# Mutating a minibinder against a DUF2493 domain-containing protein

Target sequence: MRVLVCGGRDYQDRPQLEAYMEHLWRSGKISLLIHGDASGADRLASQWAHDRGVDQVCYPANWKAHGRAAGPMRNRRMLHHGKPQAVVAFPGGRGTADMVGLAEQAGLPVWLPTQEGPQPVVRDKASREEKSLY

Starting binder sequence: QELTPEQLKEAKRTLEVMMEDMDEDDPDYKEIMAIAIAAMKKYFREKKAAKKAAGEDADSDEADMELFDEFMKDADELFEKLEEEVKARRAQ

Predicted complex (target, then binder):
């Protein structure tokens, strides 16, 4: 599968990430890693893929051109151009939540690693309605 | 023409990322978010109407993606101005 990885720019738990990615890879789940080339989870996943000879594609955000919108726009490019078949979301902030929400809207499985052990968590396309403030 | 509930969810998540440096408990956060959402709704309504009047595609998912991208390209300046205005009003 084409697997997109996201997570916090400050995510540093290499053992967790490598164990989870290794589990997916040994299960035959990964043919291509897709990531945003950010620090944190993206960097760790990229290093893991490089060490294993797993093909990867990155989608860096254009901060100079788009400022605060660069991250959200990059997440949309990963979805629409990268064409992931599943998303792995390591702990992260609003950027990770945005990517998860896009994946859910597209009907993609979202796998959430746990610290109790590497186990995929597939999320169905569910209505998680967040009401407008007004 | 209104955004669907799903489009509103996507818009809110996008704007939350753009506001990641501001505390969600800040009273200015909620006000800025509400104004930004209203601005996006107005932008979509007006651009879709103009596209329909010109005989262009206004209703496909691809058209909606382009409108989101177009709005987002200038949104950084919008947020900067909103932050200044809201803070100025609260200082009075």
């Amino acid at each position: 599968m084409r697997v997109l990885v996201c997570g916090g720019r400050d995510y540093q738990d290499r053992p967790q990430l490598e164990a989870y990615m290794e589990h997916l890879w040994r299960s035959g789940k990964i043919s291509l890693l897709i990531h945003g080339d950010a620090s944190g989870a993206d960097r760790l996943a990229s290093q893991w893929a490089h060490d294993r000879g797993v093909d990867q594609v990155c989608y860096p955000a254009n901060w100079k051109a788009h400022g605060r919108a660069a991250g959200p726009m990059r997440n949309r490019r990963m979805l629409h151009h990268g064409k992931p078949q599943a998303v792995v979301a390591f702990p992260g902030g609003r950027g990770t939540a945005d990517m998860v929400g896009l994946a859910e809207q597209a009907g993609l499985p979202v796998w959430l690693p746990t610290q109790e052990g590497p186990q995929p968590v597939v999320r169905d396309k569910a209505s998680r309605e967040e009401k407008s403030l007004y | 023409q209104e955004l669907t509930p799903e489009q509103l969810k996507e818009a809110k998540r996008t704007l939350e990322v753009m506001m990641e440096d501001m505390d969600e408990d800040d009273p200015d956060y909620k006000e800025i978010m509400a104004i930004a959402i209203a601005a996006m709704k107005k932008y979509f309504r007006e651009k879709k109407a103009a596209k329909k009047a010109a005989g262009e595609d206004a209703d496909s998912d691809e058209a909606d993606m382009e409108l989101f991208d177009e709005f987002m390209k200038d949104a950084d300046e919008l947020f900067e101005k909103l932050e200044e205005e809201v803070k100025a009003r609260r200082a009075q």

All structures and binding effects described here are computed predictions, not experimental observations.

## Candidate 1: p.Thr14Ile

With the starting binder as the template, what does p.Thr14Ile in helix 1 do?

Prediction: The mutation is predicted to improve binding and enters the template. Thr14 rests against target Pro72, while Ile14 also reaches target Arg76, probably because its larger nonpolar side chain covers more of this surface. Binder Arg13 gains a salt bridge with target Asp98, though it also approaches the like-charged Arg76. Binder Glu10 and Phe68 lose their packing against target Leu102 and Arg76, respectively.

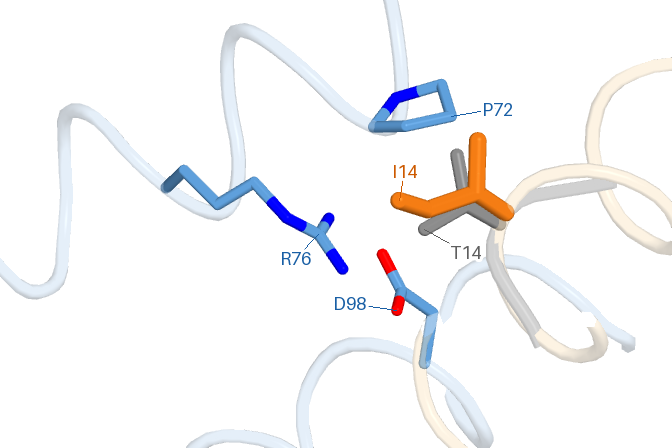
Position 14 in p.Thr14Ile beside target Pro72, Arg76 and Asp98, with the old side chain gray, the new one orange and target residues blue. Only one of the repeated predictions is pictured each time, with dashes for its possible hydrogen bonds; the text follows the consensus of the predictions, so the two can differ.

## Candidate 2: p.Glu16Met and p.Met65Val

How does the binder fare with p.Glu16Met in helix 1 and p.Met65Val in helix 3?

Prediction: Together they are predicted to impair binding greatly, so the template stands. Met16 keeps the backbone hydrogen bond to target Arg94, but the shorter Val65 loses methionine's contact with target His80. Binder Arg13 shifts from target Gly101 and Gln105 toward Pro72 and Leu102, and binder Ile14 leaves target Arg76. This pairing cannot show which mutation is responsible.

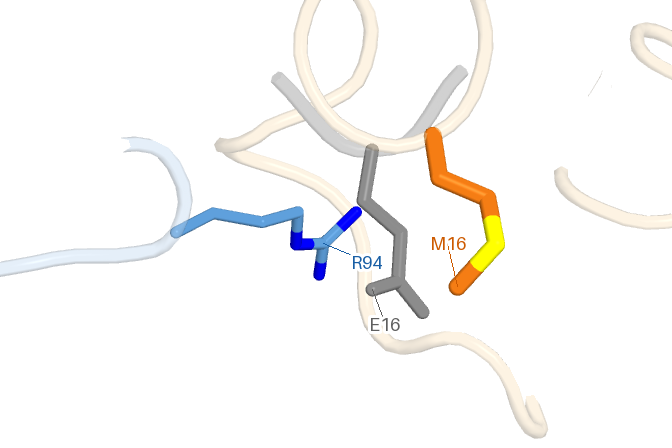
The p.Glu16Met mutation beside target Arg94.

## Candidate 3: p.Met22Glu

What follows from p.Met22Glu, in the loop after the binder's helix 1?

Prediction: It is predicted to impair binding severely and is dropped. Met22 hydrogen-bonds through its backbone to target Arg94, whereas the Glu22 candidate cannot be placed reliably on the target. Glutamate has the same backbone groups, so the lost nonpolar side chain or added charge may unsettle the loop.

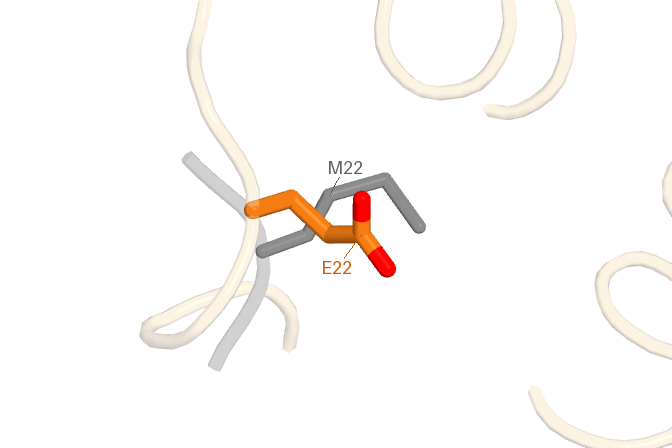
The p.Met22Glu variant laid onto the template's pose, with no target residue close enough to draw.

## Candidate 4: p.Glu16Met

What does p.Glu16Met do to this template on its own?

Prediction: The mutation is predicted to impair binding sharply and is not kept. Binder Glu16 makes a backbone hydrogen bond to target Arg94; with Met16, the model finds no dependable binding arrangement. Since that bond does not require a glutamate side chain, the contacts leave the loss unexplained.

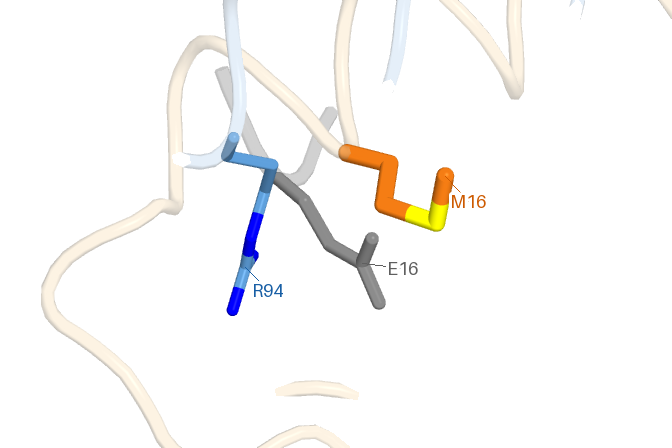
Binder position 16 in p.Glu16Met, with target Arg94.

## Candidate 5: p.Met65Val

And what is the effect of p.Met65Val alone?

Prediction: It too is predicted to impair binding greatly, leaving the template unchanged. Binder Met65 lies against target His80, while the Val65 candidate has no trustworthy docked position. Valine is shorter and less suited to a helix, but whether either property matters here is uncertain.

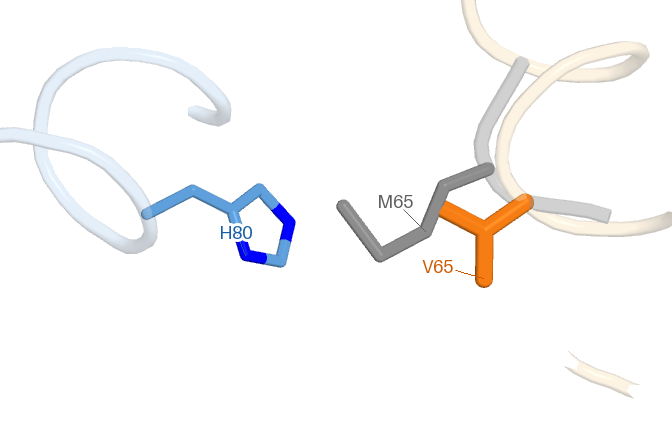
The p.Met65Val variant overlaid on the template's pose, near target His80.

## Candidate 6: p.Ile37Met

How does p.Ile37Met, in the binder's helix 2, compare with the template?

Prediction: This mutation is predicted to improve binding and joins p.Thr14Ile in the template. Neither Ile37 nor Met37 touches the target consistently, so interface contacts do not explain the gain. A flexible, unbranched side chain might sit better within the binder's own fold.

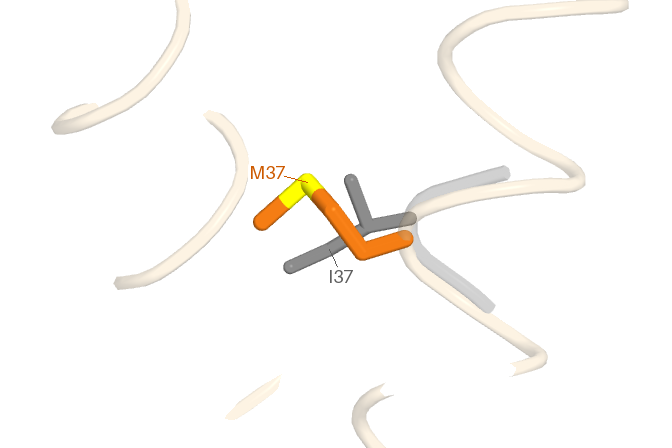
The p.Ile37Met mutation, with no target residue near enough to be shown.

## Candidate 7: p.Ile14Trp

What happens when p.Ile14Trp puts an aromatic side chain in helix 1?

Prediction: The change is predicted to impair binding heavily, and Ile14 stays. Tryptophan touches target Pro72 and Arg76, just as isoleucine does. Elsewhere, binder Glu10 regains target Leu102 and binder Arg13 moves away from target Arg76, but binder Phe79 loses contact with target Arg68. The bulky ring may disturb how the helices sit on the target.

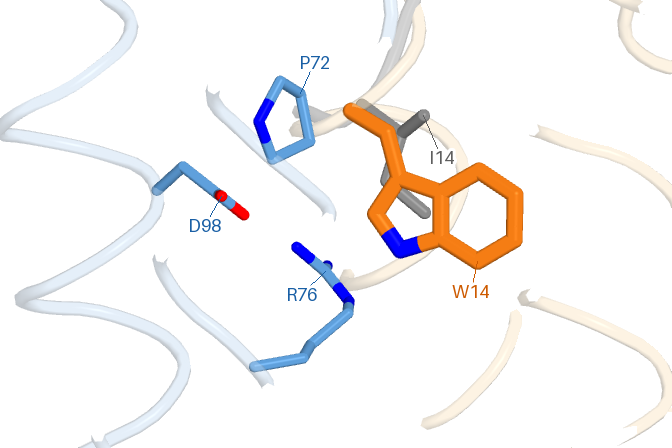
The p.Ile14Trp mutation with target Pro72, Arg76 and Asp98.

## Candidate 8: p.Glu6Gln and p.Glu10Val

What comes of removing two negative charges from helix 1 with p.Glu6Gln and p.Glu10Val?

Prediction: The pair is predicted to impair binding, and neither is adopted. Gln6 lies against target Gln105 and hydrogen-bonds to it, where Glu6 only grazes it. Val10, however, scarcely reaches target Arg76 or Gln105, giving up glutamate's salt bridge to the former and hydrogen bond to the latter. Binder Arg13 also loses its bond to Gln105, and binder Ile14 leaves target Pro72.

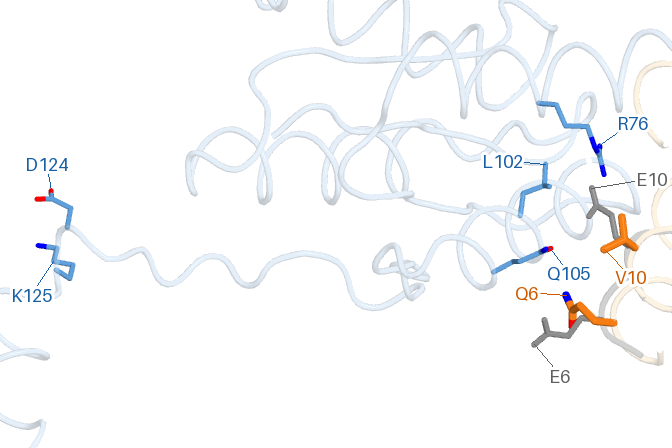
The p.Glu6Gln and p.Glu10Val mutations with target Arg76, Leu102, Gln105, Asp124 and Lys125.

## Candidate 9: p.Glu10Val

What does p.Glu10Val do when binder Glu6 is left in place?

Prediction: Alone, it is predicted to impair binding greatly, so Glu10 remains. Valine again cannot replace glutamate's polar bonds to target Arg76 and Gln105, and binder Arg13 loses its salt bridge with target Asp98. The milder loss in candidate 8 suggests that Gln6 partly compensates there.

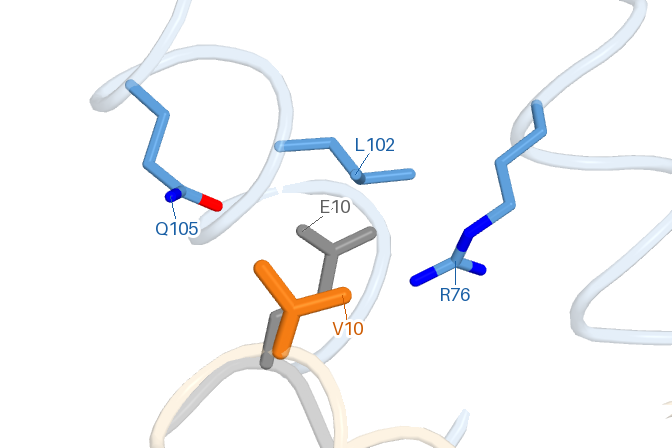
The p.Glu10Val mutation with target Arg76, Leu102 and Gln105.

## Candidate 10: p.Met72Ile

How does exchanging one nonpolar residue for another, with p.Met72Ile in helix 3, affect the binder?

Prediction: The exchange is predicted to impair binding severely and is set aside. Both side chains touch target Ala69, Pro72, Met73 and Arg76, but binder Asp76 loses its salt bridge with target Arg68. Isoleucine branches close to the backbone and may fit this patch less well than flexible methionine, despite having the same neighbors.

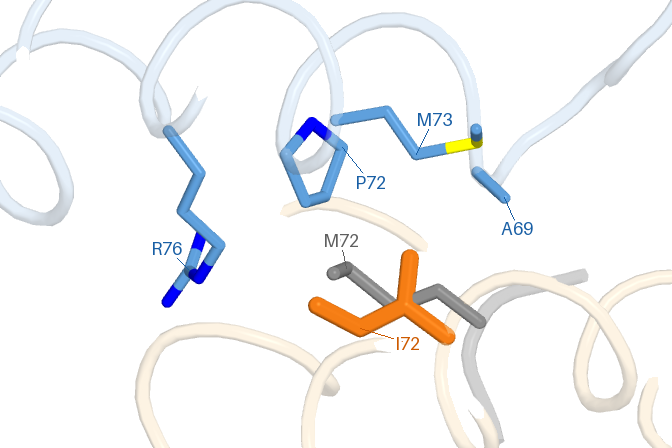
The p.Met72Ile mutation among target Ala69, Pro72, Met73 and Arg76.

## Candidate 11: p.Met18Tyr and p.Met19Gln

What results from p.Met18Tyr and p.Met19Gln at the end of helix 1?

Prediction: These mutations are predicted to impair binding sharply, and the template keeps both methionines. Met18 nestles against target Arg68 and Ala69, and the Met19 backbone hydrogen-bonds to target Arg94. The candidate's placement is too uncertain to assign new contacts. Tyrosine's bulk or glutamine's polarity could be responsible, but their effects are not separated.

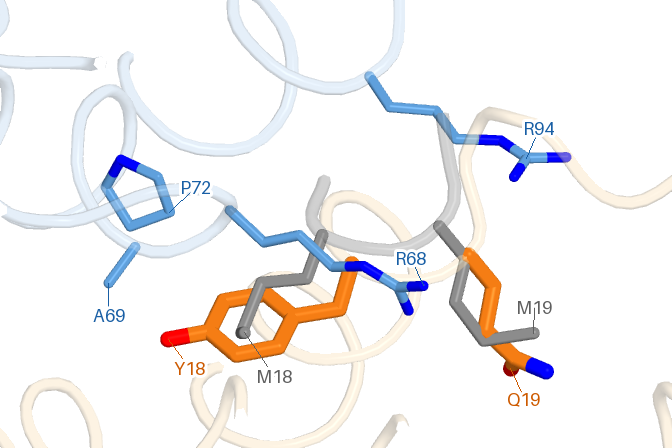
The p.Met18Tyr and p.Met19Gln mutations with target Arg68, Ala69, Pro72 and Arg94.

## Candidate 12: p.Glu6Leu and p.Lys9Glu

How do p.Glu6Leu and p.Lys9Glu, early in helix 1, change the picture?

Prediction: The combination is predicted to improve binding, and both mutations pass into the template. Leu6, like Glu6, only brushes target Gln105, and neither residue at position 9 holds a lasting target contact. The contacts thus offer no explanation. A steadier helix or more suitable charge distribution is possible, and neither mutation can be credited alone.

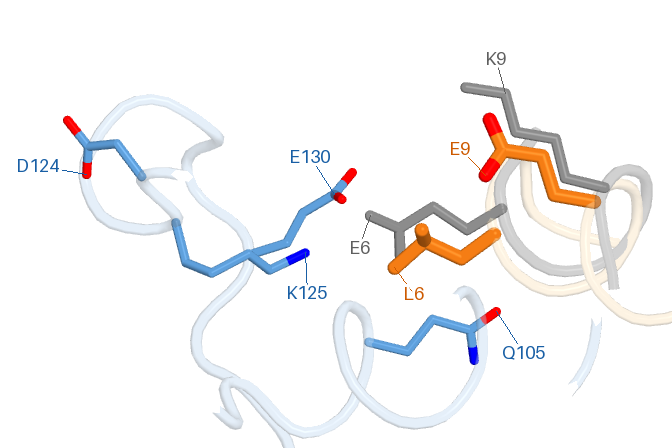
The p.Glu6Leu and p.Lys9Glu mutations with target Gln105, Asp124, Lys125 and Glu130.

## Candidate 13: p.Glu10Asp

What is the effect of p.Glu10Asp, which shortens the side chain while keeping its charge?

Prediction: It is predicted to impair binding and is not retained. Asp10 preserves the salt bridge with target Arg76, but loses the packing against it and the hydrogen bond to target Gln105. It also sits near the like-charged target Asp98. Binder Leu6 gains a backbone hydrogen bond to Gln105, evidently too little to compensate. Reach appears to matter as well as charge.

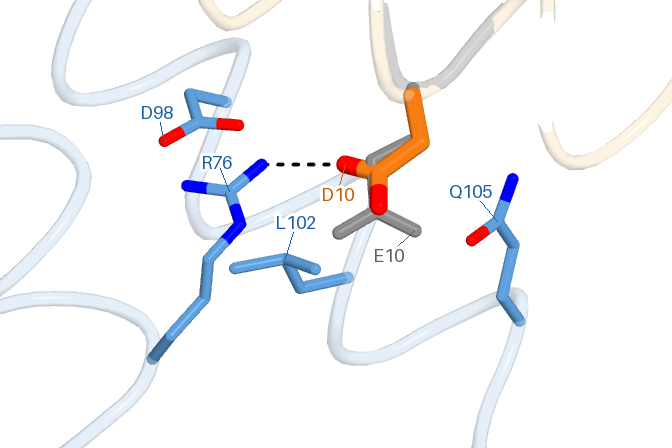
The p.Glu10Asp mutation with target Arg76, Asp98, Leu102 and Gln105.

## Candidate 14: p.Glu16Met

What does p.Glu16Met do now that the template carries Leu6, Glu9 and Met37?

Prediction: Here it is predicted to leave binding essentially unchanged, and the template keeps Glu16. Either residue lies against target Arg94 and hydrogen-bonds to it through the backbone, so the charge seems dispensable in this setting. The contrast with candidate 4 suggests that tolerance depends on the rest of the binder.

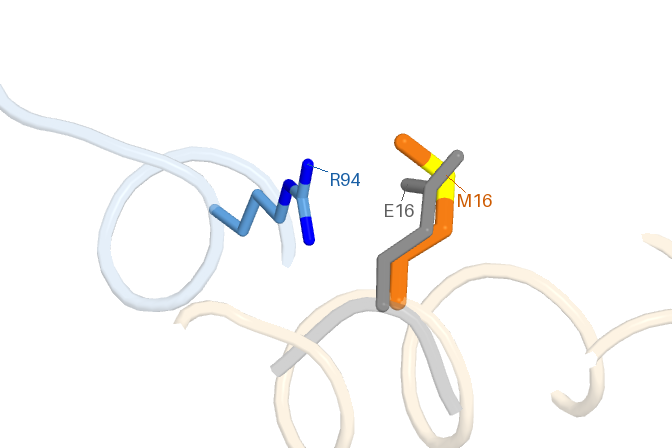
The p.Glu16Met mutation next to target Arg94.

## Candidate 15: p.Ile14Tyr

How does p.Ile14Tyr in helix 1 fare against the template?

Prediction: Tyrosine is predicted to impair binding greatly, so isoleucine is retained. Binder Ile14 fits against target Pro72 and Arg76, but no convincing complex emerges with Tyr14. Together with the tryptophan result, this suggests a site that suits a medium aliphatic side chain better than an aromatic ring.

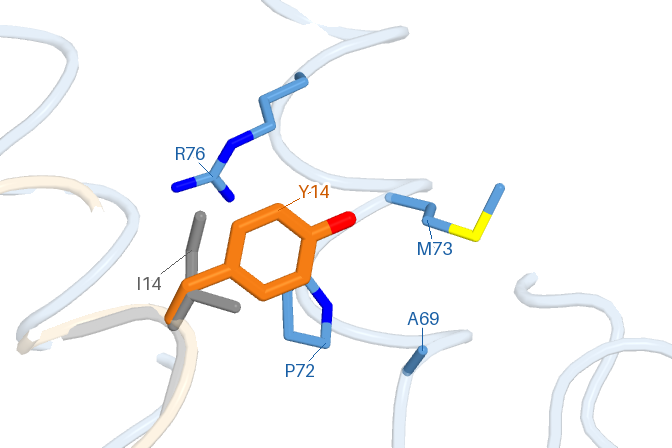
The p.Ile14Tyr mutation with target Ala69, Pro72, Met73 and Arg76.

## Candidate 16: p.Met65Val

What does p.Met65Val in helix 3 do to the current template?

Prediction: Binding is predicted to stay about the same, and the mutation is not carried forward. Val65 now touches target His80, as Met65 does. Valine is therefore long enough to make this contact, and the loss in candidate 5 probably reflects that earlier template more than a strict need for methionine.

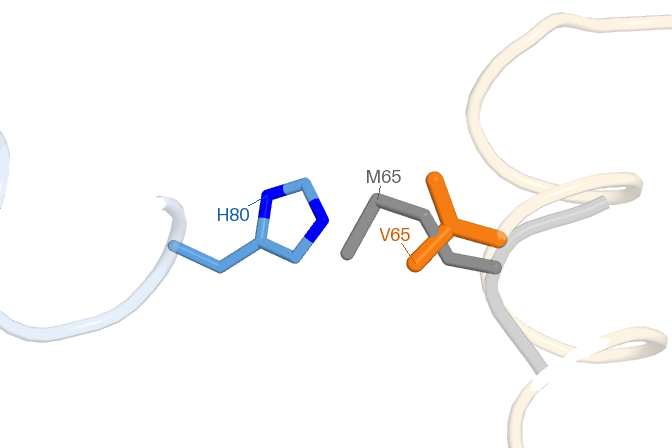
The p.Met65Val mutation beside target His80.

## Candidate 17: p.Arg13Tyr

What follows when p.Arg13Tyr replaces a positive charge in helix 1?

Prediction: The mutation is predicted to impair binding severely and is discarded. Binder Arg13 lies along target Asp98 and Gly101, forming a salt bridge with Asp98 and a hydrogen bond with target Gln105. The Tyr13 candidate cannot be positioned with confidence. Those polar bonds apparently outweigh any repulsion between the binder's arginine and target Arg76.

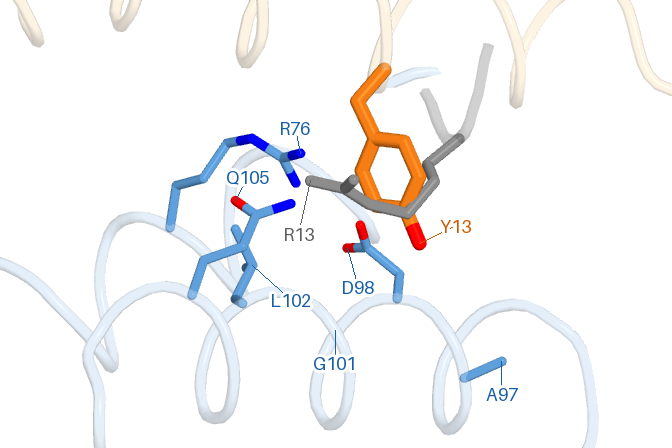
The p.Arg13Tyr mutation with target Arg76, Ala97, Asp98, Gly101, Leu102 and Gln105.

## Candidate 18: p.Arg13Phe and p.Asp76Ser

What is the result of p.Arg13Phe in helix 1 with p.Asp76Ser in helix 3?

Prediction: The two are predicted to impair binding heavily, and the template stands. Binder Asp76 touches target Gly67 and holds target Arg68 through a salt bridge and a hydrogen bond to its backbone. Serine lacks that charge, and phenylalanine cannot make Arg13's polar bonds. No reliable complex is modelled, and the loss cannot be divided between them.

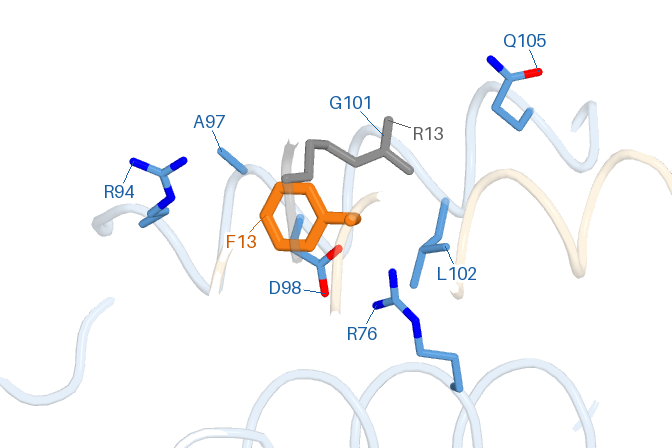
The p.Arg13Phe mutation with target Arg76, Arg94, Ala97, Asp98, Gly101, Leu102 and Gln105.

## Candidate 19: p.Arg13Trp and p.Met72Asn

How does the binder respond to p.Arg13Trp in helix 1 and p.Met72Asn in helix 3?

Prediction: This pair is predicted to impair binding greatly and is not adopted. Its position on the target is unresolved. Tryptophan cannot form Arg13's salt bridge with target Asp98, and short, polar asparagine is probably a poor substitute for Met72 against target Ala69, Pro72, Met73 and Arg76. Either mutation could account for the loss.

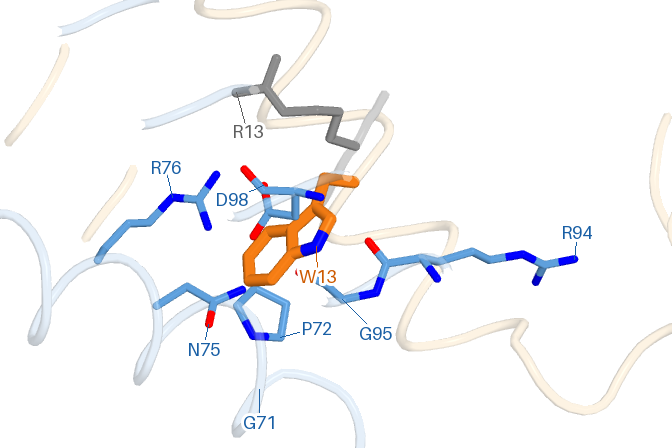
The p.Arg13Trp variant laid onto the template's pose, with target Gly71, Pro72, Asn75, Arg76, Arg94, Gly95 and Asp98.

## The resulting binder

The best design carries p.Glu6Leu, p.Lys9Glu, p.Thr14Ile and p.Ile37Met. It is predicted to bind far better than the starting binder, and its interface is modelled with confidence.

Final sequence: QELTPLQLEEAKRILEVMMEDMDEDDPDYKEIMAIAMAAMKKYFREKKAAKKAAGEDADSDEADMELFDEFMKDADELFEKLEEEVKARRAQ

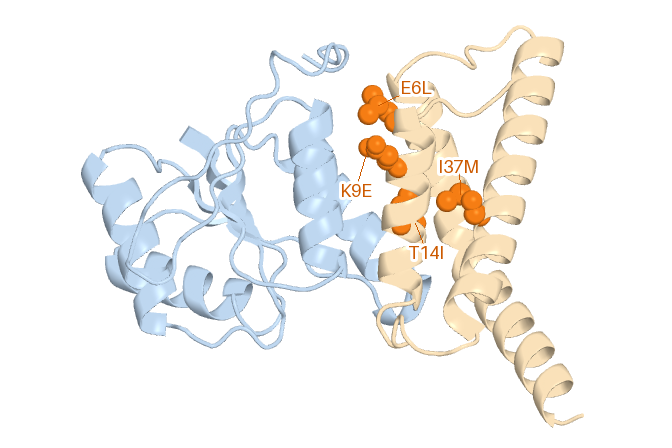
The whole final complex, with the target pale blue, the binder pale orange and side chains that differ from the start as orange spheres.

## What this target wants from a binder

The predictions favor nonpolar side chains around target Pro72: a medium aliphatic residue such as isoleucine at binder position 14 and flexible methionine at 72, accompanied by Val17 and Met18. Around this patch, they favor charges with sufficient reach: binder Glu10 for target Arg76 and Gln105, and binder Arg13 for target Asp98 and Gln105.

The modelled interface also pairs binder Glu20 with target Arg9, binder Glu24 with target Arg94, and binder Asp76 and Glu83 with target Arg68, though none of these acids is tested alone. Binder positions 16 and 19 hold target Arg94 through their backbones.

The predictions argue against aromatic rings at binder positions 13 and 14, valine or aspartate at 10, glutamate at 22 and isoleucine at 72. Met16 and Val65 are tolerated only in the later template and bring no predicted gain. Positions with little or no target contact also deserve attention, as the predictions favor Met37 and the pairing of Leu6 with Glu9.